# Antibody variants against an L7ae-like ribosomal protein

The target is the 50S ribosomal protein L7ae-like protein from Clostridia.

Target sequence: MLDELKNGRKTVGIKQSLKAVEAGTARLLFIAKDADEKVVGNLKVLAQNSSIEIVYVDTMKQLGKACGIEVGASAACLLK

Starting antibody Fv, with heavy chain (HC) and light chain (LC) each numbered sequentially: VH: EVTLKESGPALVKPTQTLTLTCTFSGFSISTGGLIAGWIRQPPGKALEWLANIEYNDEKYYNPSLKNRLTISKDTSKNQVVLTMTNMDPVDTATYYCARTLEIGLDVWGQGTMVTVSS VL: DIQMTQSPSSLSASVGDRVTITCLASEDVNNIFAWYQQKPGKAPKLLIYAADVLESGVPSRFSGSGSGTDYTLTISSLQPEDFATYYCQQEVSSPETFGGGTKVEIK

This is the structural model for those sequences.
Amino acid sequence: MLDELKNGRKTVGIKQSLKAVEAGTARLLFIAKDADEKVVGNLKVLAQNSSIEIVYVDTMKQLGKACGIEVGASAACLLK
Amino acid sequence: EVTLKESGPALVKPTQTLTLTCTFSGFSISTGGLIAGWIRQPPGKALEWLANIEYNDEKYYNPSLKNRLTISKDTSKNQVVLTMTNMDPVDTATYYCARTLEIGLDVWGQGTMVTVSS
Amino acid sequence: DIQMTQSPSSLSASVGDRVTITCLASEDVNNIFAWYQQKPGKAPKLLIYAADVLESGVPSRFSGSGSGTDYTLTISSLQPEDFATYYCQQEVSSPETFGGGTKVEIK
């Protein structure tokens, strides 16, 4: 799962992941457990309502690294 | 420390095309999750969002200006570029570049004043 | 397009006053929303993102609240350096519109 974020078709960050979930192009949503609920909460609800599987990652740092970036990420999607 | 700096002409004549460049220092514009944007502010007036470009080259434009704006990246120079065609005196404003990684434009350039007059 | 109606457009206040600024969105913006401070001749500065999360280095007298369409910026005890213009912005959809601004002036 996380290894697909390295080279797969993806979005990185809350705004880009929200767009993918709304557009129906997201197949899997990753959320960092240490992300602020006010930042990720609406995205989680949208993903659940769209029956998109949510995979939790321990930290924003780990999720950012999985996406191949030097900064943390609160959310990321794998695309269909 | 991440800094952004706008550059371009201070004076443009009506009908000419404006080209503005935003140079990033201390941060790569190829970083995943990056959203870079342009915002303008006419003297004494509110901020107006113009365009965004994302790390993956997705582009979004203010629909009231859509036919006039082009945003692009030059990754070799770590720059974001805005062009705006058919300039008019009402386009006189300070132009800012700014970026976000999540929510909120957390880094702004100092702004560049562009005056459009004969 | 999402319209951002900011009120009041200006206000006069004294040092130590509690100041409240509101921003009303024409559609739900899902807390994809920020507040900025701008002083004359300077670029805007991010104060609060995600409706209520303080940006690093912002004094704790600033707070944000709200959800959906109704958002509020509060300065609990106004300081001399807080006299500025404040803007709200939604970032949920393009165009990523700003409010009209609230100028906070010394009384």
């Amino acid at each position: 799962m996380l290894d697909e974020l390295k080279n797969g078709r993806k979005t990185v960050g809350i705004k880009q992941s929200l767009k993918a979930v709304e557009a129906g192009t997201a197949r899997l949503l990753f959320i960092a457990k240490d992300a602020d609920e006010k930042v990720v909460g609406n995205l989680k609800v949208l993903a659940q309502n769209s029956s998109i599987e949510i995979v939790y990652v321990d930290t924003m740092k780990q999720l950012g690294k999985a996406c191949g970036i030097e900064v943390g990420a609160s959310a990321a999607c794998l695309l269909k | 420390e991440v800094t952004l700096k706008e550059s371009g002409p201070a004076l443009v004549k009506p009908t000419q095309t404006l080209t503005l460049t935003c140079t990033f220092s201390g941060f790569s514009i190829s970083t995943g999750g990056l959203i870079a944007g342009w915002i303008r502010q006419p003297p004494g007036k509110a901020l107006e969002w113009l365009a965004n470009i994302e790390y993956n080259d997705e582009k979004y434009y203010n629909p009231s200006l859509k036919n006039r704006l082009t945003i692009s990246k030059d990754t070799s120079k770590n720059q974001v570029v805005l062009t705006m065609t058919n300039m008019d005196p009402v386009d006189t404003a300070t132009y800012y570049c700014a970026r976000t990684l999540e929510i909120g434009l957390d880094v702004w350039g100092q702004g560049t004043m562009v005056t459009v007059s004969s | 397009d999402i319209q951002m109606t900011q009120s009041p457009s200006s206000l006069s206040a004294s040092v130590g006053d509690r100041v409240t600024i509101t921003c009303l969105a024409s559609e739900d913006v899902n807390n994809i929303f920020a507040w900025y401070q701008q002083k004359p001749g300077k670029a805007p500065k991010l104060l609060i993102y995600a409706a209520d999360v303080l940006e690093s280095g912002v004094p704790s007298r600033f707070s944000g609240s709200g959800s959906g369409t109704d958002y509020t910026l509060t300065i609990s005890s106004l300081q001399p350096e807080d006299f500025a213009t404040y803007y709200c912005q939604q970032e949920v959809s393009s165009p990523e519109t700003f409010g009209g601004g609230t100028k906070v002036e010394i009384k």

Every structure and verdict here comes from prediction rather than measurement.

## LC CDR3

LC E91 packs against target K15 in a salt bridge. May I ask whether LC E91->D is bad news for predicted binding?

Result: Yes, it's bad news, and the starting design remains the incumbent. The variant cannot be placed reliably. Aspartate keeps the charge but may be too short to reach the lysine.

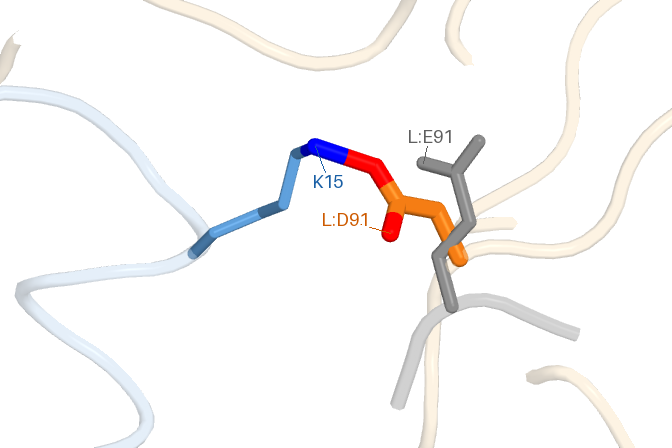
LC E91->D near target K15, with the old side chain gray, the new one orange and target residues blue. Here and below, any dashes link polar atoms that lie close in one sampled model; the text follows the consensus of the predictions, so the two can differ.

LC E91 pairs with target K15, while LC V92 grazes target L18. Do LC E91->Q and LC V92->I bring about stronger predicted binding than the incumbent's?

Result: No, predicted binding weakens, and the pose is uncertain. Losing the charge is a plausible cause, though the two effects cannot be separated.

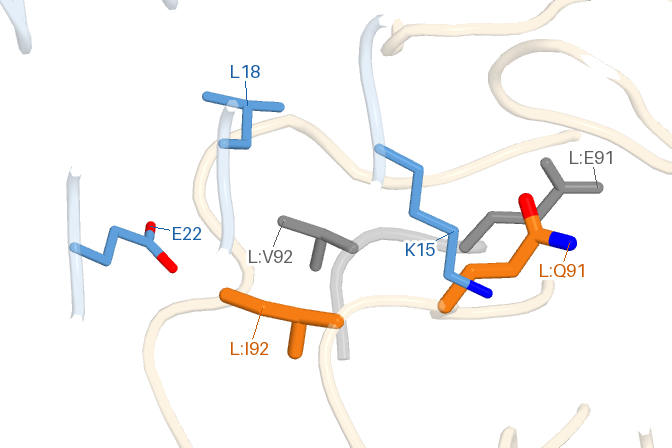
LC E91->Q and LC V92->I near target K15, L18 and E22.

Should I expect LC E91->S, at the same salt bridge, to leave binding intact or change it?

Result: Expect a change for the worse, with no dependable pose. Taken together, these variants suggest that target K15 needs both glutamate's charge and its reach.

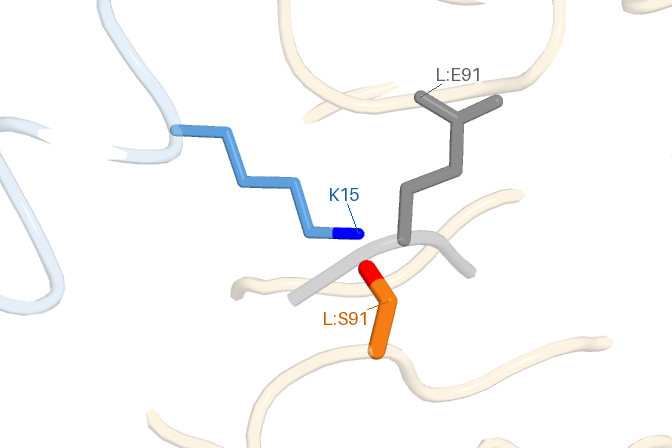
LC E91->S near target K15.

## HC CDR1 and CDR3

HC G33 only brushes target V12 and Q16. If we make HC G33->M, do we lose predicted affinity?

Result: No, predicted affinity rises greatly, and this variant becomes the incumbent. Methionine makes no lasting target contact, but HC T31 leaves target I69 to pack and hydrogen-bond with target E70. The benefit may be indirect, through loop positioning.

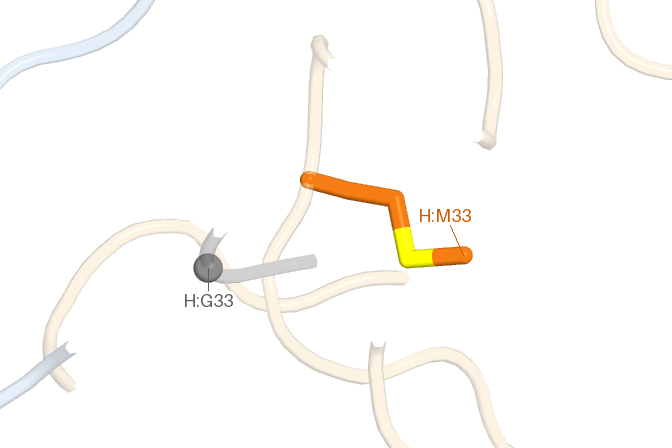
HC G33->M in superposed designs, with no target residue close enough to draw.

HC E102 rests against target I14 and S74, hydrogen-bonding to that serine's backbone and side chain. Does HC E102->R enhance modelled binding?

Result: No, it sharply reduces modelled binding and leaves no trustworthy pose. Arginine is larger and positive, and probably cannot replace glutamate as a hydrogen-bond acceptor.

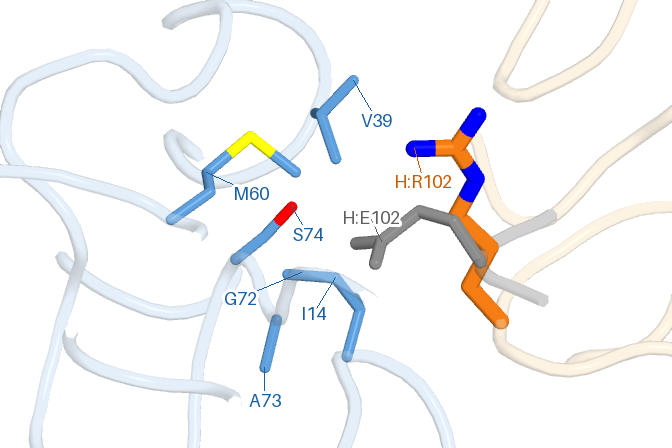
HC E102->R near target I14, G72, A73 and S74.

HC L34 lies against target V12 and I69. Could you tell me whether HC L34->G loses or gains predicted affinity?

Result: It loses predicted affinity. Glycine merely skims target Q16, HC M33 takes over leucine's contacts, and HC I103 leaves target V39. Glycine may make the loop too flexible.

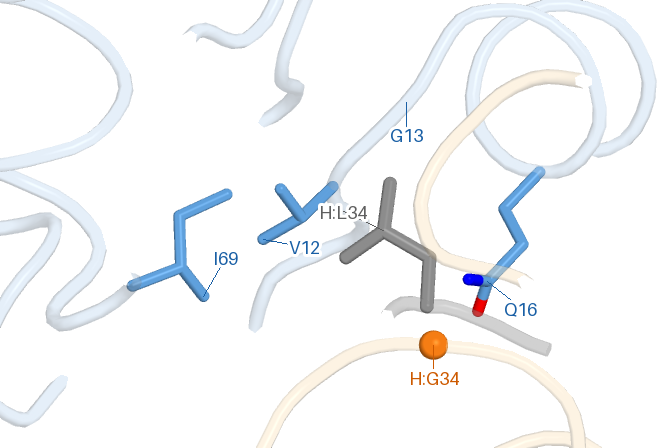
HC L34->G near target V12, G13, Q16 and I69.

## LC CDR2 and CDR3, and the HC loops

LC D52 forms a salt bridge with target K38 but sits near the like-charged target D36. LC V92 grazes target L18 and K19. Are LC D52->G and LC V92->R bad news for predicted binding?

Result: No, they're very good news, and both join the incumbent. LC R92 packs against target L18 and forms a salt bridge with target E22. LC G52 hardly reaches target K38, but LC A50 settles against target K38 and V39, and LC V53 against target D36. The new charge pair and relief of repulsion may both contribute.

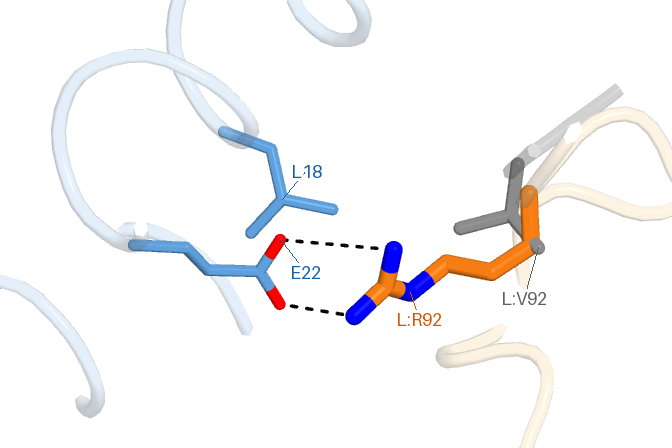
LC V92->R near target L18 and E22.

HC M33 has no stable target contact. Does the reversal HC M33->G bring about stronger predicted binding?

Result: No, predicted binding roughly matches the incumbent's, so methionine stays. HC T31 returns from target E70 to I69. Methionine's earlier advantage apparently matters less alongside the LC mutations.

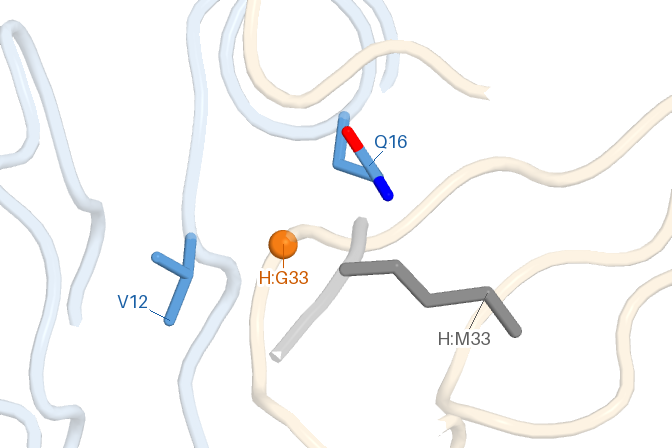
HC M33->G in superposed designs, near target V12 and Q16.

HC Y55 packs and hydrogen-bonds with target V12 and Q16, while LC G52 skims target K38. Should I expect HC Y55->R with LC G52->N to leave binding intact or change it?

Result: Expect a change for the worse. HC R55 lies against target I69 instead, and LC N52 meets target K38, which LC A50 loses. Either mutation could be responsible.

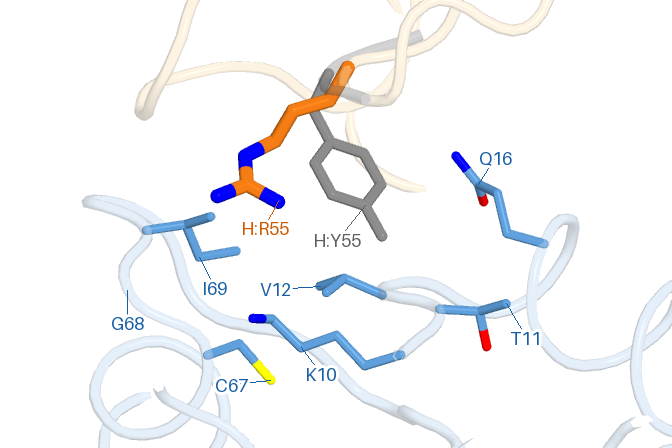
HC Y55->R near target K10, V12, Q16 and I69.

LC G52 skims target K38, and LC R92 engages target L18 and E22. If we make LC G52->Y and LC R92->K, do we lose predicted affinity?

Result: Yes, predicted affinity falls. Lysine keeps arginine's contacts, but tyrosine replaces LC A50 against target K38, and HC E54 and Y60 lose their bonds to target K19. Bulk at LC 52 may shift the fit, though no variant tests it alone.

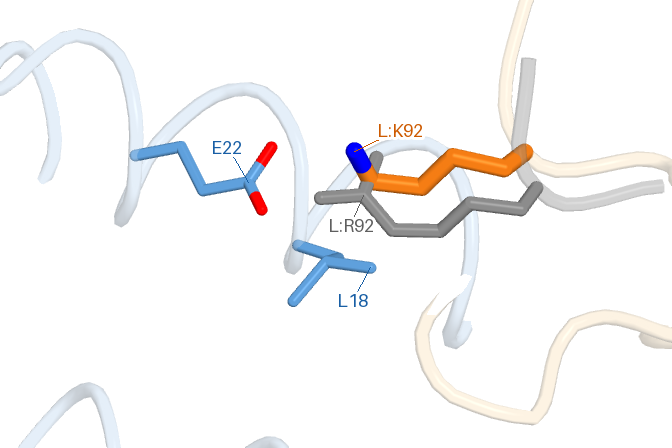
LC R92->K near target L18 and E22.

## HC CDR2 and CDR3

HC E54 packs and hydrogen-bonds with target Q16 and forms a salt bridge with target K19. Does HC E54->Y enhance modelled binding?

Result: No, modelled binding is essentially unaltered, and the incumbent stands. Tyrosine keeps only the packing, while HC E58 gains a hydrogen bond to target Q16, perhaps compensating.

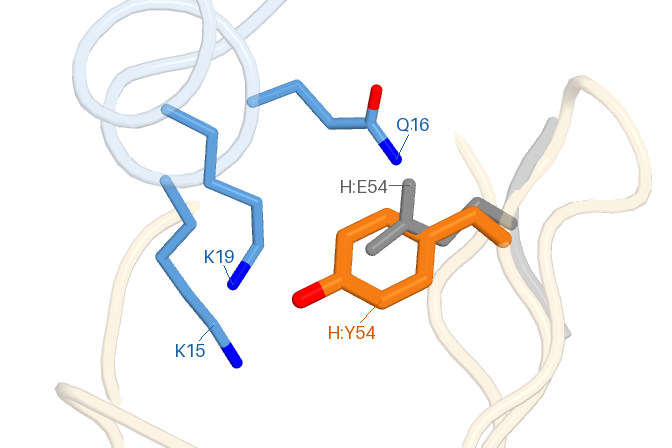
HC E54->Y near target K15, Q16 and K19.

HC Y55 hydrogen-bonds to target Q16 and the backbone of target V12. Could you tell me whether HC Y55->L loses or gains predicted affinity?

Result: Neither, so tyrosine stays. Leucine only brushes target I69, suggesting that tyrosine's contacts bring little net benefit.

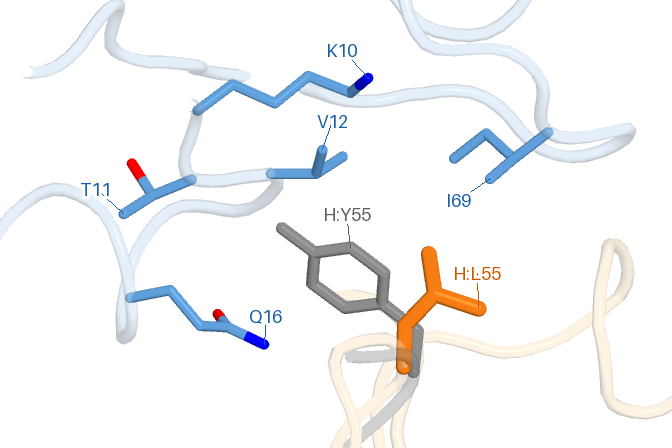
HC Y55->L near target K10, V12, Q16 and I69.

HC N56 hydrogen-bonds to target Q16. HC E102 nestles against target G13, A73 and S74, bonding to the backbone of target I14 and S74. Are HC N56->S and HC E102->P bad news for predicted binding?

Result: Yes, very bad news, and no reliable pose emerges. Proline removes the carboxylate and constrains the loop. That likely cause fits the arginine result at HC 102, although the serine may contribute.

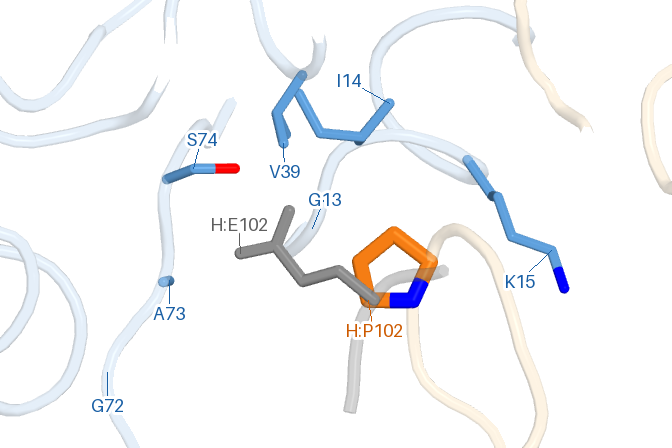
HC E102->P, overlaid on the earlier pose, near target G13, I14, A73 and S74.

HC Y55 lies across target V12 and Q16. Does HC Y55->E bring about stronger predicted binding?

Result: No, predicted binding about matches that of the incumbent, which is retained. Glutamate finds no steady partner, HC T31 loses part of its hold on target E70, and HC I35 gains contact with target Q16. HC 55 again appears tolerant.

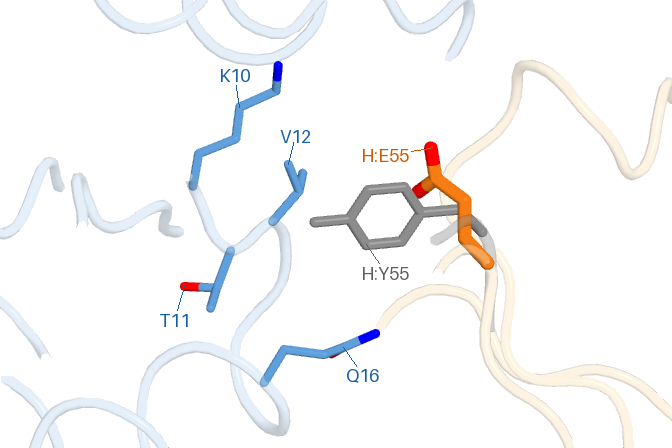
HC Y55->E near target K10, T11, V12 and Q16.

## CDR1 and CDR2 of both chains

LC N31 grazes target K38 and N42, and LC A50 sits against target K38 and V39. Should I expect LC N31->Q with LC A50->S to leave binding intact or change it?

Result: Expect a large change for the worse. LC Q31 gains a hydrogen bond to target N42, while LC S50 keeps target V39 but loses K38. A hydroxyl may suit this nonpolar contact poorly, but neither mutation is isolated, and the contacts do not explain so large a drop.

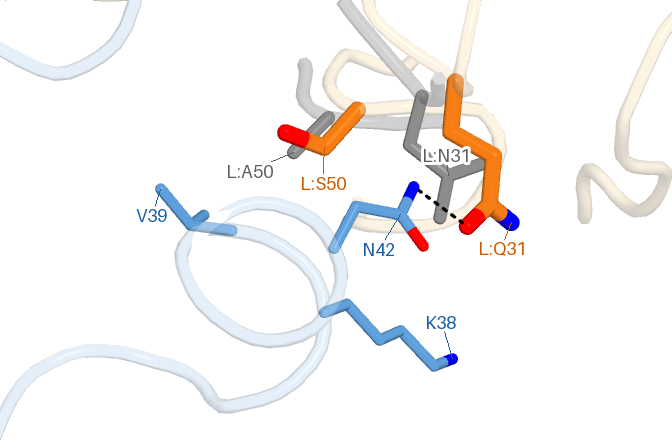
LC N31->Q and LC A50->S near target K38, V39 and N42.

HC Y55 engages target V12 and Q16, and HC Y60 hydrogen-bonds to target K19. If we make HC Y55->W and HC Y60->F, do we lose predicted affinity?

Result: No, predicted affinity is about the same, and neither is carried forward. Tryptophan covers target K10, V12 and Q16, while target K19 loses its bonds to HC 60 and HC E54. Those bonds may be dispensable, or offset by the broader packing.

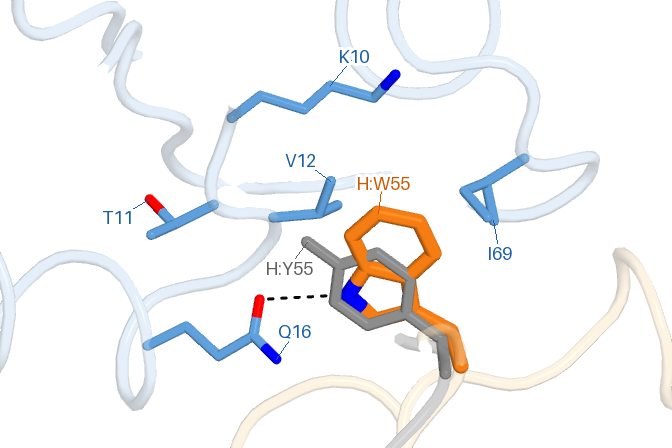
HC Y55->W near target K10, V12, Q16 and I69.

LC N30 packs against target N42 and hydrogen-bonds to it through its own backbone. Does LC N30->L enhance modelled binding?

Result: Yes, it enhances modelled binding and becomes the incumbent. Leucine preserves both interactions and also reaches target L18. The added hydrophobic contact probably explains the gain, since the backbone bond needs no polar side chain.

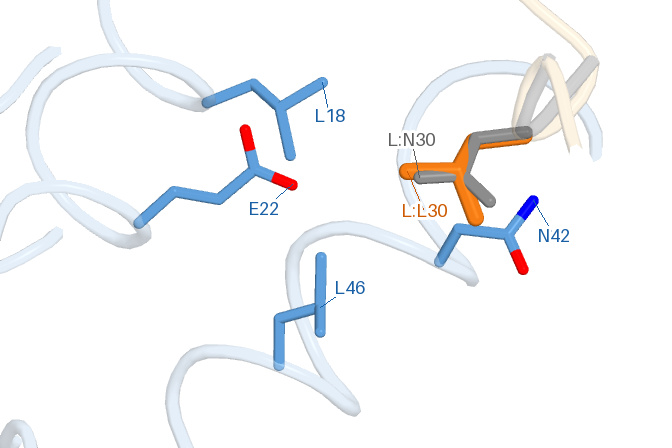
LC N30->L near target L18, E22, N42 and L46.

HC L34 rests against target V12. Could you tell me whether HC L34->I loses or gains predicted affinity?

Result: Neither, and leucine stays. Isoleucine has no persistent target contact. Given the loss with glycine, this side chain may matter more for supporting the loop than for touching the target.

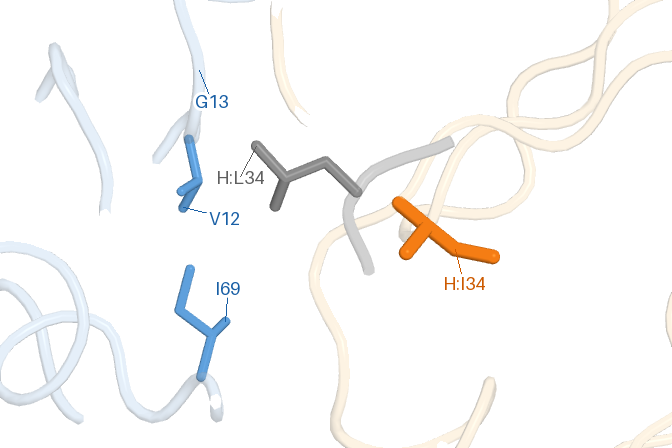
HC L34->I near target V12, G13 and I69.

## The whole interface

The best design carries HC G33->M, LC N30->L, LC D52->G and LC V92->R. It is predicted to bind far better than the start, with a confidently modelled interface.

Final sequence: VH: EVTLKESGPALVKPTQTLTLTCTFSGFSISTGMLIAGWIRQPPGKALEWLANIEYNDEKYYNPSLKNRLTISKDTSKNQVVLTMTNMDPVDTATYYCARTLEIGLDVWGQGTMVTVSS VL: DIQMTQSPSSLSASVGDRVTITCLASEDVLNIFAWYQQKPGKAPKLLIYAAGVLESGVPSRFSGSGSGTDYTLTISSLQPEDFATYYCQQERSSPETFGGGTKVEIK

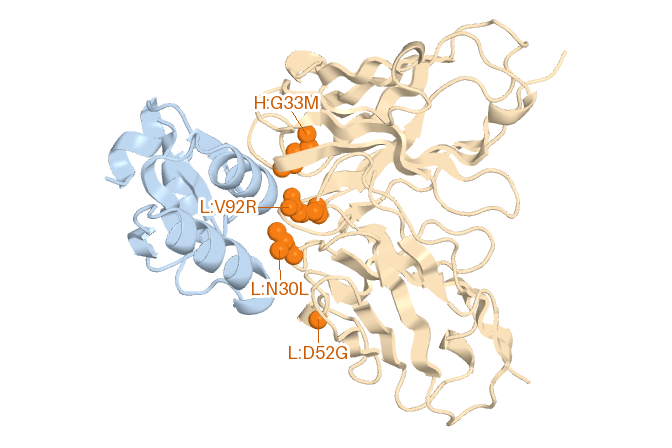
The final complex, with the target pale blue, the binder pale orange and side chains that differ from the start as orange spheres.

The predictions favor two glutamate anchors: LC E91, which joins LC E96 in pairing with target K15, and HC E102, which hydrogen-bonds to target I14 and S74. Around them, they favor hydrophobic leucine at LC 30 against target L18. They also favor arginine at LC 92 facing target E22, and small LC A50 and G52 beside target K38, although that evidence comes from paired mutations.

HC 34 appears to need an aliphatic side chain, while methionine at HC 33 helps only in some contexts. HC 54 accepts tyrosine, and HC 55 tolerates several chemistries. The predictions argue against replacing either anchor, even conservatively at LC 91, against glycine at HC 34 and, more tentatively, against added bulk or polarity at LC 50 and 52.